Engineer: What surface does this nanobody cover on its target, a bacterial DUF433 domain-containing protein?

Target: MPLPIQADLPPLCESQDGVVRIAGTRIPLERVVRAFCAGATPEQIAQDFDVLSLEVVYAVINYYLHHRQEVDAYLATADEEAAERKAISQERFDPTGVRARLLAKRDGA

Starting nanobody: QLQLVESGGGLVQAGGSMRLSCAASRNIIGYSMGWHRQAPGKQRELVAKIILFLEDYADSVKGRFTISRDNTKNTVYLQMNSLKVEDTAVYYCAARRRGSSRTYWGQGTQVTVSS

Analyst: It covers short strands bearing target E14 and V20, and a helical face with Y63, Y74 and several glutamates. CDR2 supplies hydrophobic side chains, while CDR3 brings arginines to the acidic residues. Numbering is sequential along each chain, without an antibody scheme. All structures and binding outcomes here are computational estimates, and none has been measured.

Engineer: What does I51L do in CDR2?

Analyst: It is expected to help, and this design becomes the parent for further mutations. Leucine keeps isoleucine's contacts with target E14 and V20 and also reaches Y74, although binder K49 loses its salt bridge to E14. Branching farther from the backbone probably suits this site.

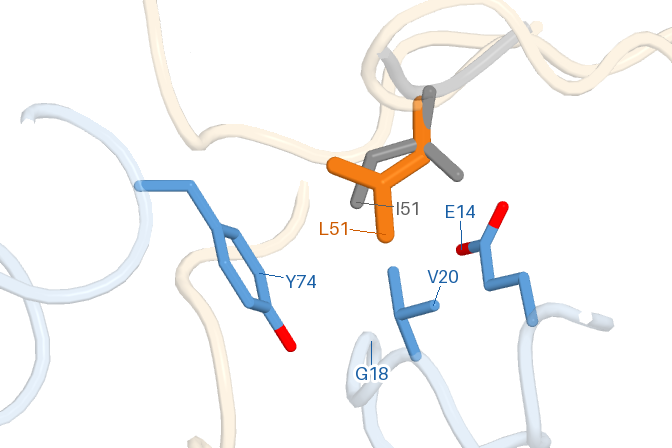
I51L is shown with the old side chain gray, the new one orange, and target E14, G18, V20 and Y74 blue. Throughout, dashed lines are the polar contacts of just the one model drawn; the description keeps to bonds found in a majority of the models.

Engineer: And L51R at the same position?

Analyst: That is expected to hurt badly, so leucine stays. No reliable binding pose emerges. Leucine lies against target V20 and Y74, where a long, charged side chain probably fits poorly, even with E14 nearby.

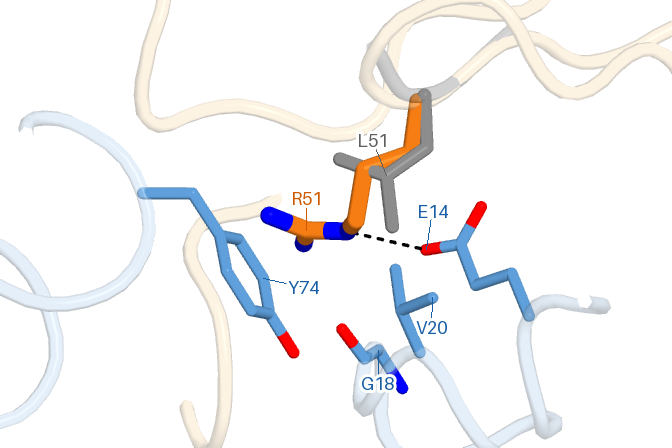
L51R is shown with target E14, G18, V20 and Y74.

Engineer: What about S100R in CDR3?

Analyst: Little change is expected, and the parent stands. Serine only grazes target D17 and E81, whereas arginine forms a salt bridge with E84. Binder R97 and R98 gain salt bridges too, while F53 loses contact with target Y63. Extra charge pairs here apparently bring little net benefit.

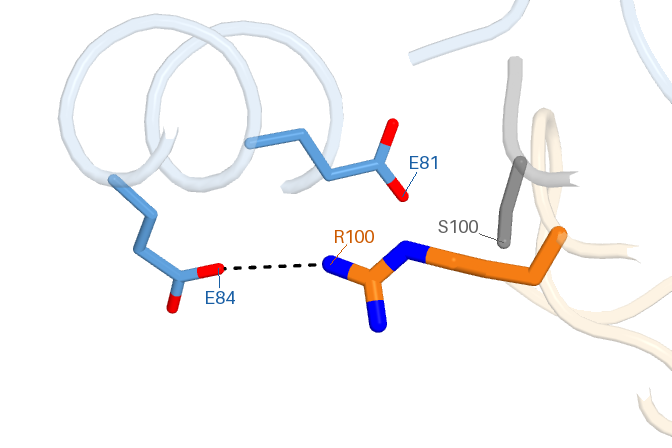
S100R appears beside target E81 and E84.

Engineer: How does G30L in CDR1 fare?

Analyst: It is expected to hurt severely and is dropped. Glycine sits just within reach of target Y74 and T77, and the leucine design cannot be placed with confidence. There may be no room for the side chain, or the loop may need glycine's flexibility.

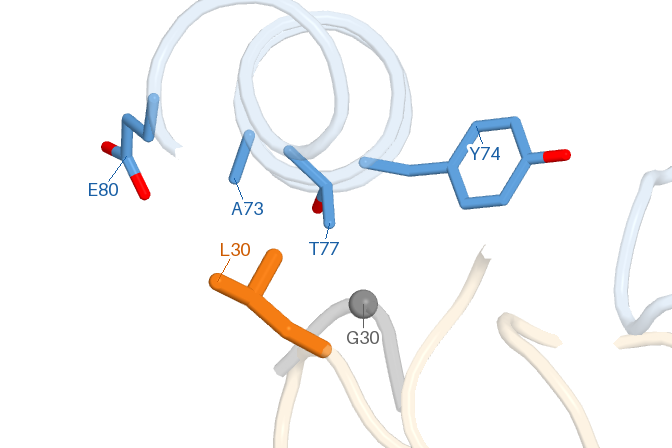
G30L is drawn with target A73, Y74, T77 and E80.

Engineer: What happens with F53L in CDR2?

Analyst: The expected effect is neutral, so phenylalanine remains. Its ring rests against target Y63, H67 and E70, while leucine keeps only H67. The broader packing seems dispensable.

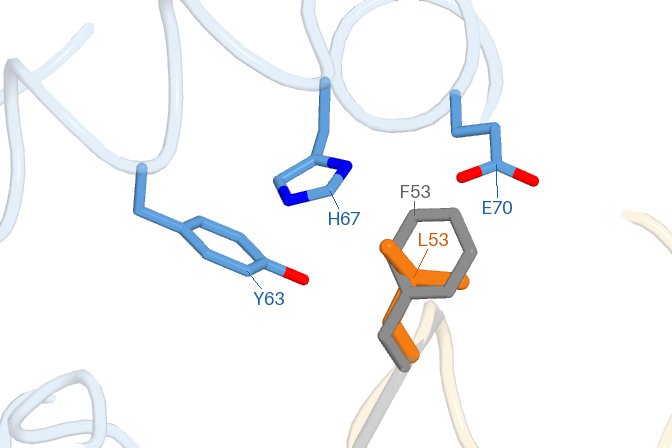
F53L is shown with target Y63, H67 and E70.

Engineer: And I50M, also in CDR2?

Analyst: It is expected to make no real difference and is not kept. Either side chain only brushes target E14, suggesting that this position contributes little directly.

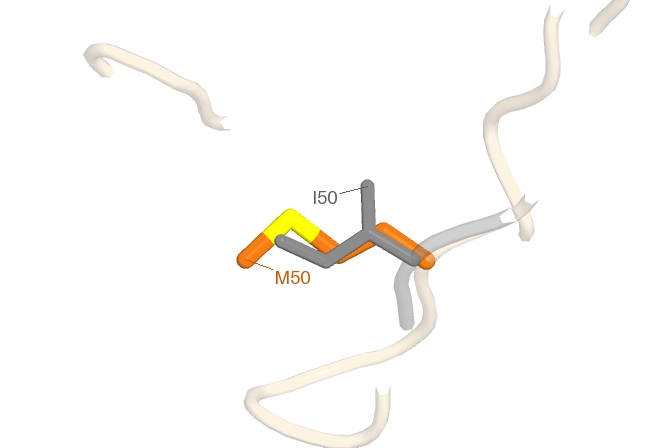
I50M is shown with no target residue close enough to draw.

Engineer: What does L52K do in that loop?

Analyst: This mutation is expected to hurt greatly, leaving the parent unchanged. Leucine nestles against target E70, V71 and Y74, and lysine yields no trustworthy pose. Burying a charge beside valine and tyrosine probably costs more than the glutamate could repay.

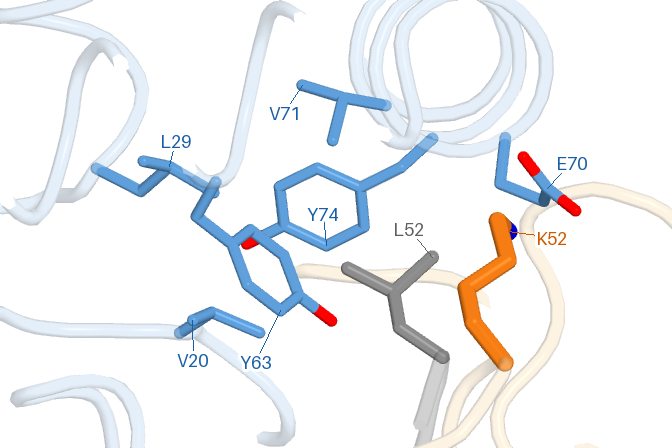
L52K appears with target V20, L29, Y63, E70, V71 and Y74.

Engineer: How about F53H?

Analyst: Histidine is expected to help, giving a new parent. It keeps phenylalanine's packing against target Y63 and H67, gives up E70, and hydrogen-bonds to Y63 through its backbone. A smaller, polar ring may let the loop settle in a way leucine does not. One possible cost is that binder D56 approaches the similarly charged target E14.

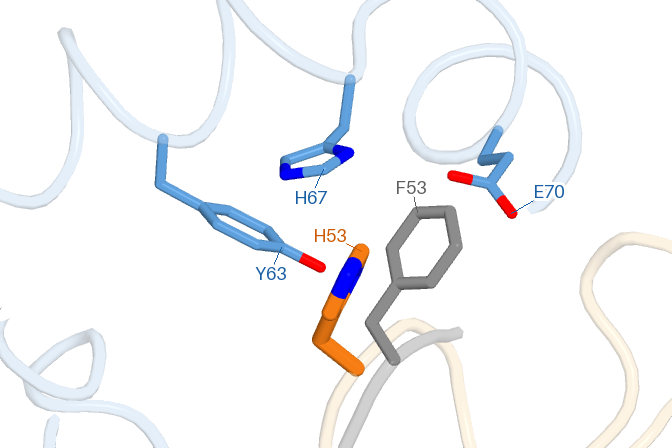
F53H is drawn with target Y63, H67 and E70.

Engineer: What if L52Y in CDR2 comes with R97Q in CDR3?

Analyst: Together they are expected to hurt badly, and neither is kept. In the parent, L52 contacts target Y63, E70, V71 and Y74, while binder R97 touches target T77 and pairs with E81. The design has no dependable pose. Tyrosine's bulk or the lost charge could be responsible, but the two cannot be separated.

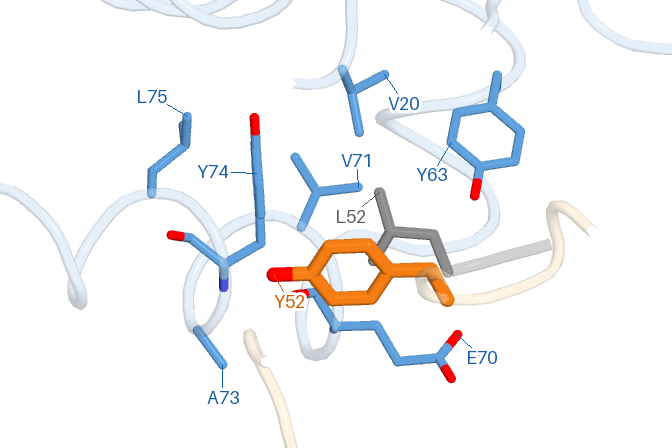
L52Y is laid onto the parent's pose, with target residues including Y63, E70, V71 and Y74.

Engineer: And K49Y with L52K, both in CDR2?

Analyst: The pair is expected to hurt severely, so the parent stays. Binder K49 ordinarily lies against target E14, and binder L52 against the helical face, but here no convincing complex emerges. L52K alone is already very damaging in the predictions, so this says little about K49Y.

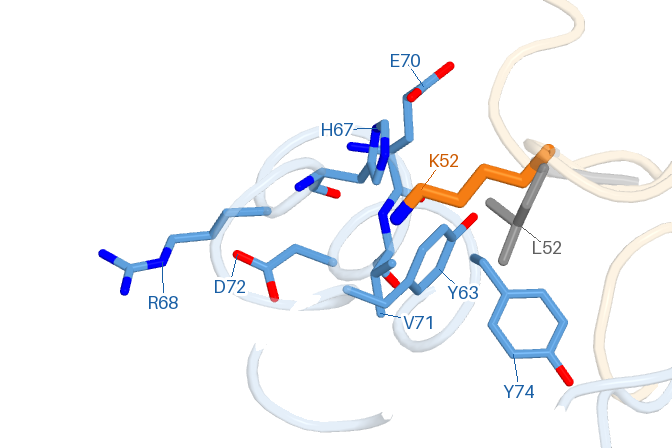
L52K is laid onto the parent's pose, with target residues including Y63, H67, E70, V71 and Y74.

Engineer: What about I50D in CDR2 with S100R in CDR3?

Analyst: That combination is expected to hurt and is set aside. Aspartate, like isoleucine, hardly meets target E14, while arginine turns serine's faint contact with target E81 into a salt bridge. S100R alone is neutral in an earlier parent, so suspicion falls on placing an acid near E14, though I50D is not isolated.

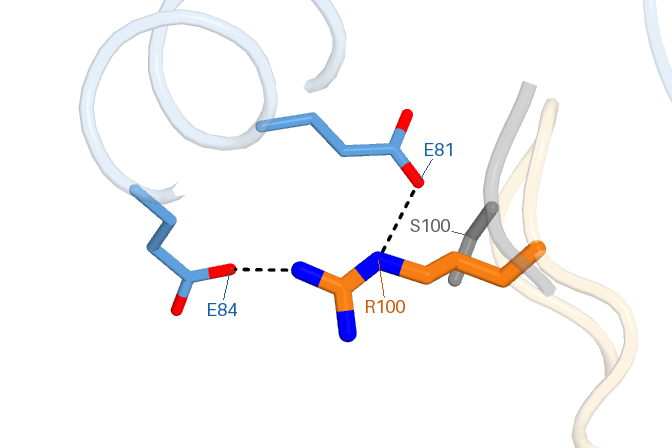
S100R is shown with target E81 and E84.

Engineer: How does S32Y in CDR1 compare?

Analyst: It is expected to leave binding about level, and serine is retained. Tyrosine trades serine's hydrogen bond with target E14 for one to the G18 backbone, and lies against E14, G18 and Y74. Meanwhile, binder L51 loses target E14 and binder L52 loses target Y74, so gains and losses may cancel.

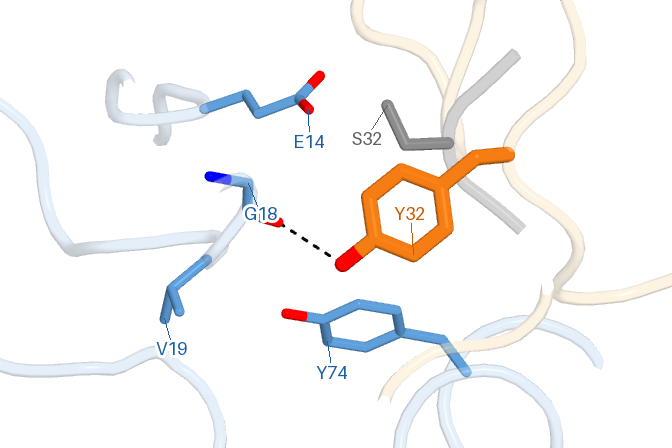
S32Y appears with target E14, G18, V19 and Y74.

Engineer: What does L51M do in CDR2?

Analyst: Methionine is expected to hurt, so it is not adopted. It touches target E14, V20 and Y74 just as leucine does, so those contacts do not explain the result. Binder L52 loses target V71, hinting that the more flexible side chain supports the surrounding packing less well.

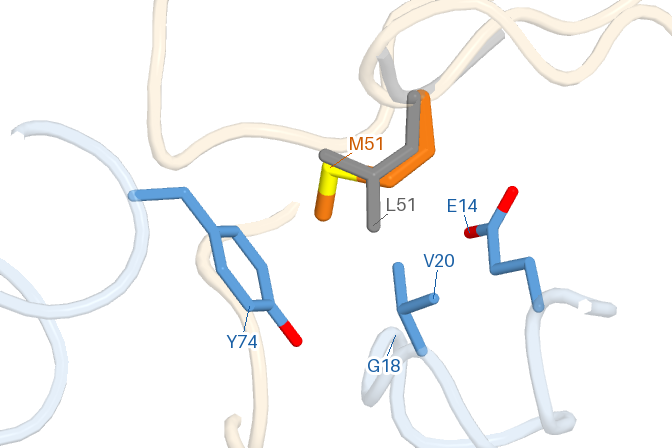
L51M is drawn with target E14, G18, V20 and Y74.

Engineer: And R98P with G99Y in CDR3?

Analyst: They are expected to help greatly, and both enter the parent. Arginine has extensive contacts, including a salt bridge to target E30, but sits near the positive target R34. Proline instead rests against target Y74, T77 and A78. Tyrosine preserves glycine's backbone hydrogen bond with target D17, adds packing against V19, E30 and A78, and hydrogen-bonds to E30 and, through its backbone, R85. Proline may stiffen the loop while tyrosine takes over arginine's space, but neither can be credited alone.

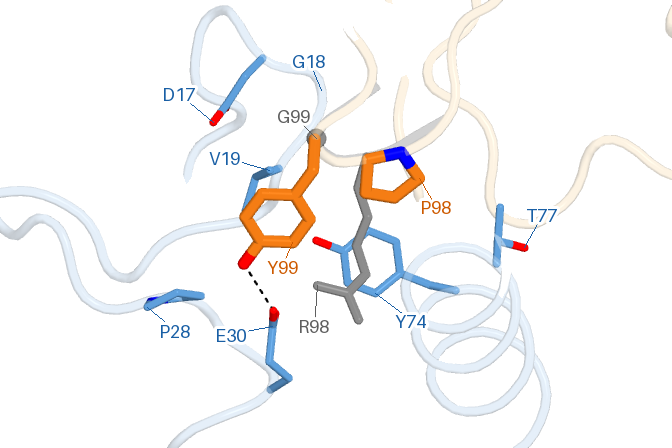
R98P and G99Y are shown with target D17, G18, V19, P28, E30, Y74 and T77.

Engineer: What about L51S in CDR2 with S100L in CDR3?

Analyst: This design is expected to hurt binding heavily and is discarded. Serine at 51 keeps target E14 but loses V20 and Y74. At 100, the parent's serine now touches target E81, whereas leucine finds no stable partner. Lost hydrophobic packing at 51 is a plausible cause, though both mutations may contribute.

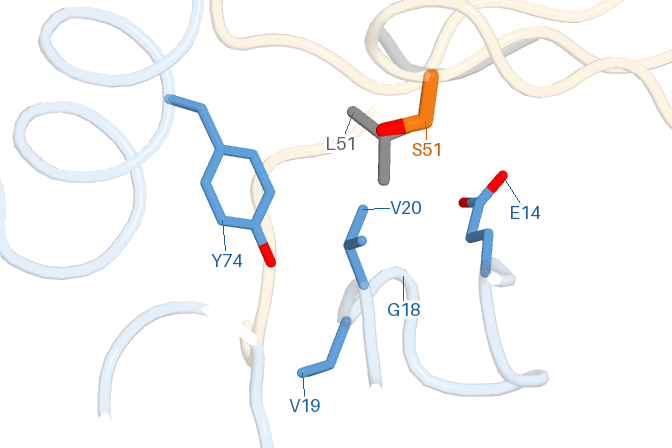
L51S appears with target E14, G18, V19, V20 and Y74.

Engineer: How does P98S in CDR3 fare?

Analyst: It is expected to hurt, so proline stays. Serine hydrogen-bonds to the target G18 backbone and touches V19, abandoning proline's contacts with Y74, T77 and A78. Binder Y99 also loses its hold on target E30 and A78. This suggests that proline both packs against the helix and positions its neighbor.

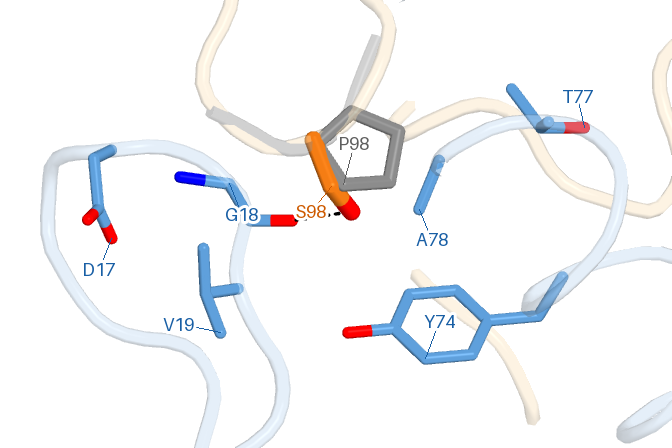
P98S is drawn with target D17, G18, V19, Y74, T77 and A78.

Engineer: Which design comes out best overall?

Analyst: The one carrying I51L, F53H, R98P and G99Y. It is predicted to bind far better than the start, with a confidently modelled interface.

Its sequence is: QLQLVESGGGLVQAGGSMRLSCAASRNIIGYSMGWHRQAPGKQRELVAKILLHLEDYADSVKGRFTISRDNTKNTVYLQMNSLKVEDTAVYYCAARRPYSSRTYWGQGTQVTVSS

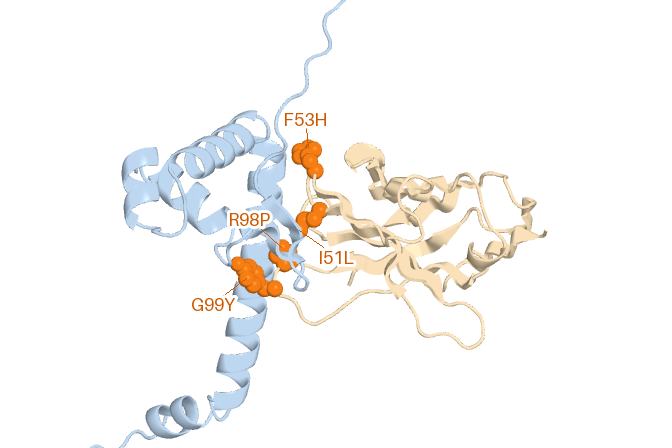
The whole final complex is shown with the target pale blue, the binder pale orange, and side chains that differ from the start as orange spheres.

Engineer: So what does this target want from a binder?

Analyst: The predictions favor leucines at binder positions 51 and 52, together covering target V20 and Y74, and histidine at 53 beside target Y63 and H67. In CDR3, they favor proline at 98 against the helix, with tyrosine at 99 reaching target V19 and E30. Binder I29 and L54 add hydrophobic packing, and R96 and R97 add polar contacts, though none is varied alone.

They disfavor positive charge at binder 51 or 52, methionine and probably serine at 51, serine at 98, and bulk in place of G30. Extra salt bridges from position 100 bring no predicted gain. Despite its many glutamates, this surface appears to reward closely fitting side chains more than added charge.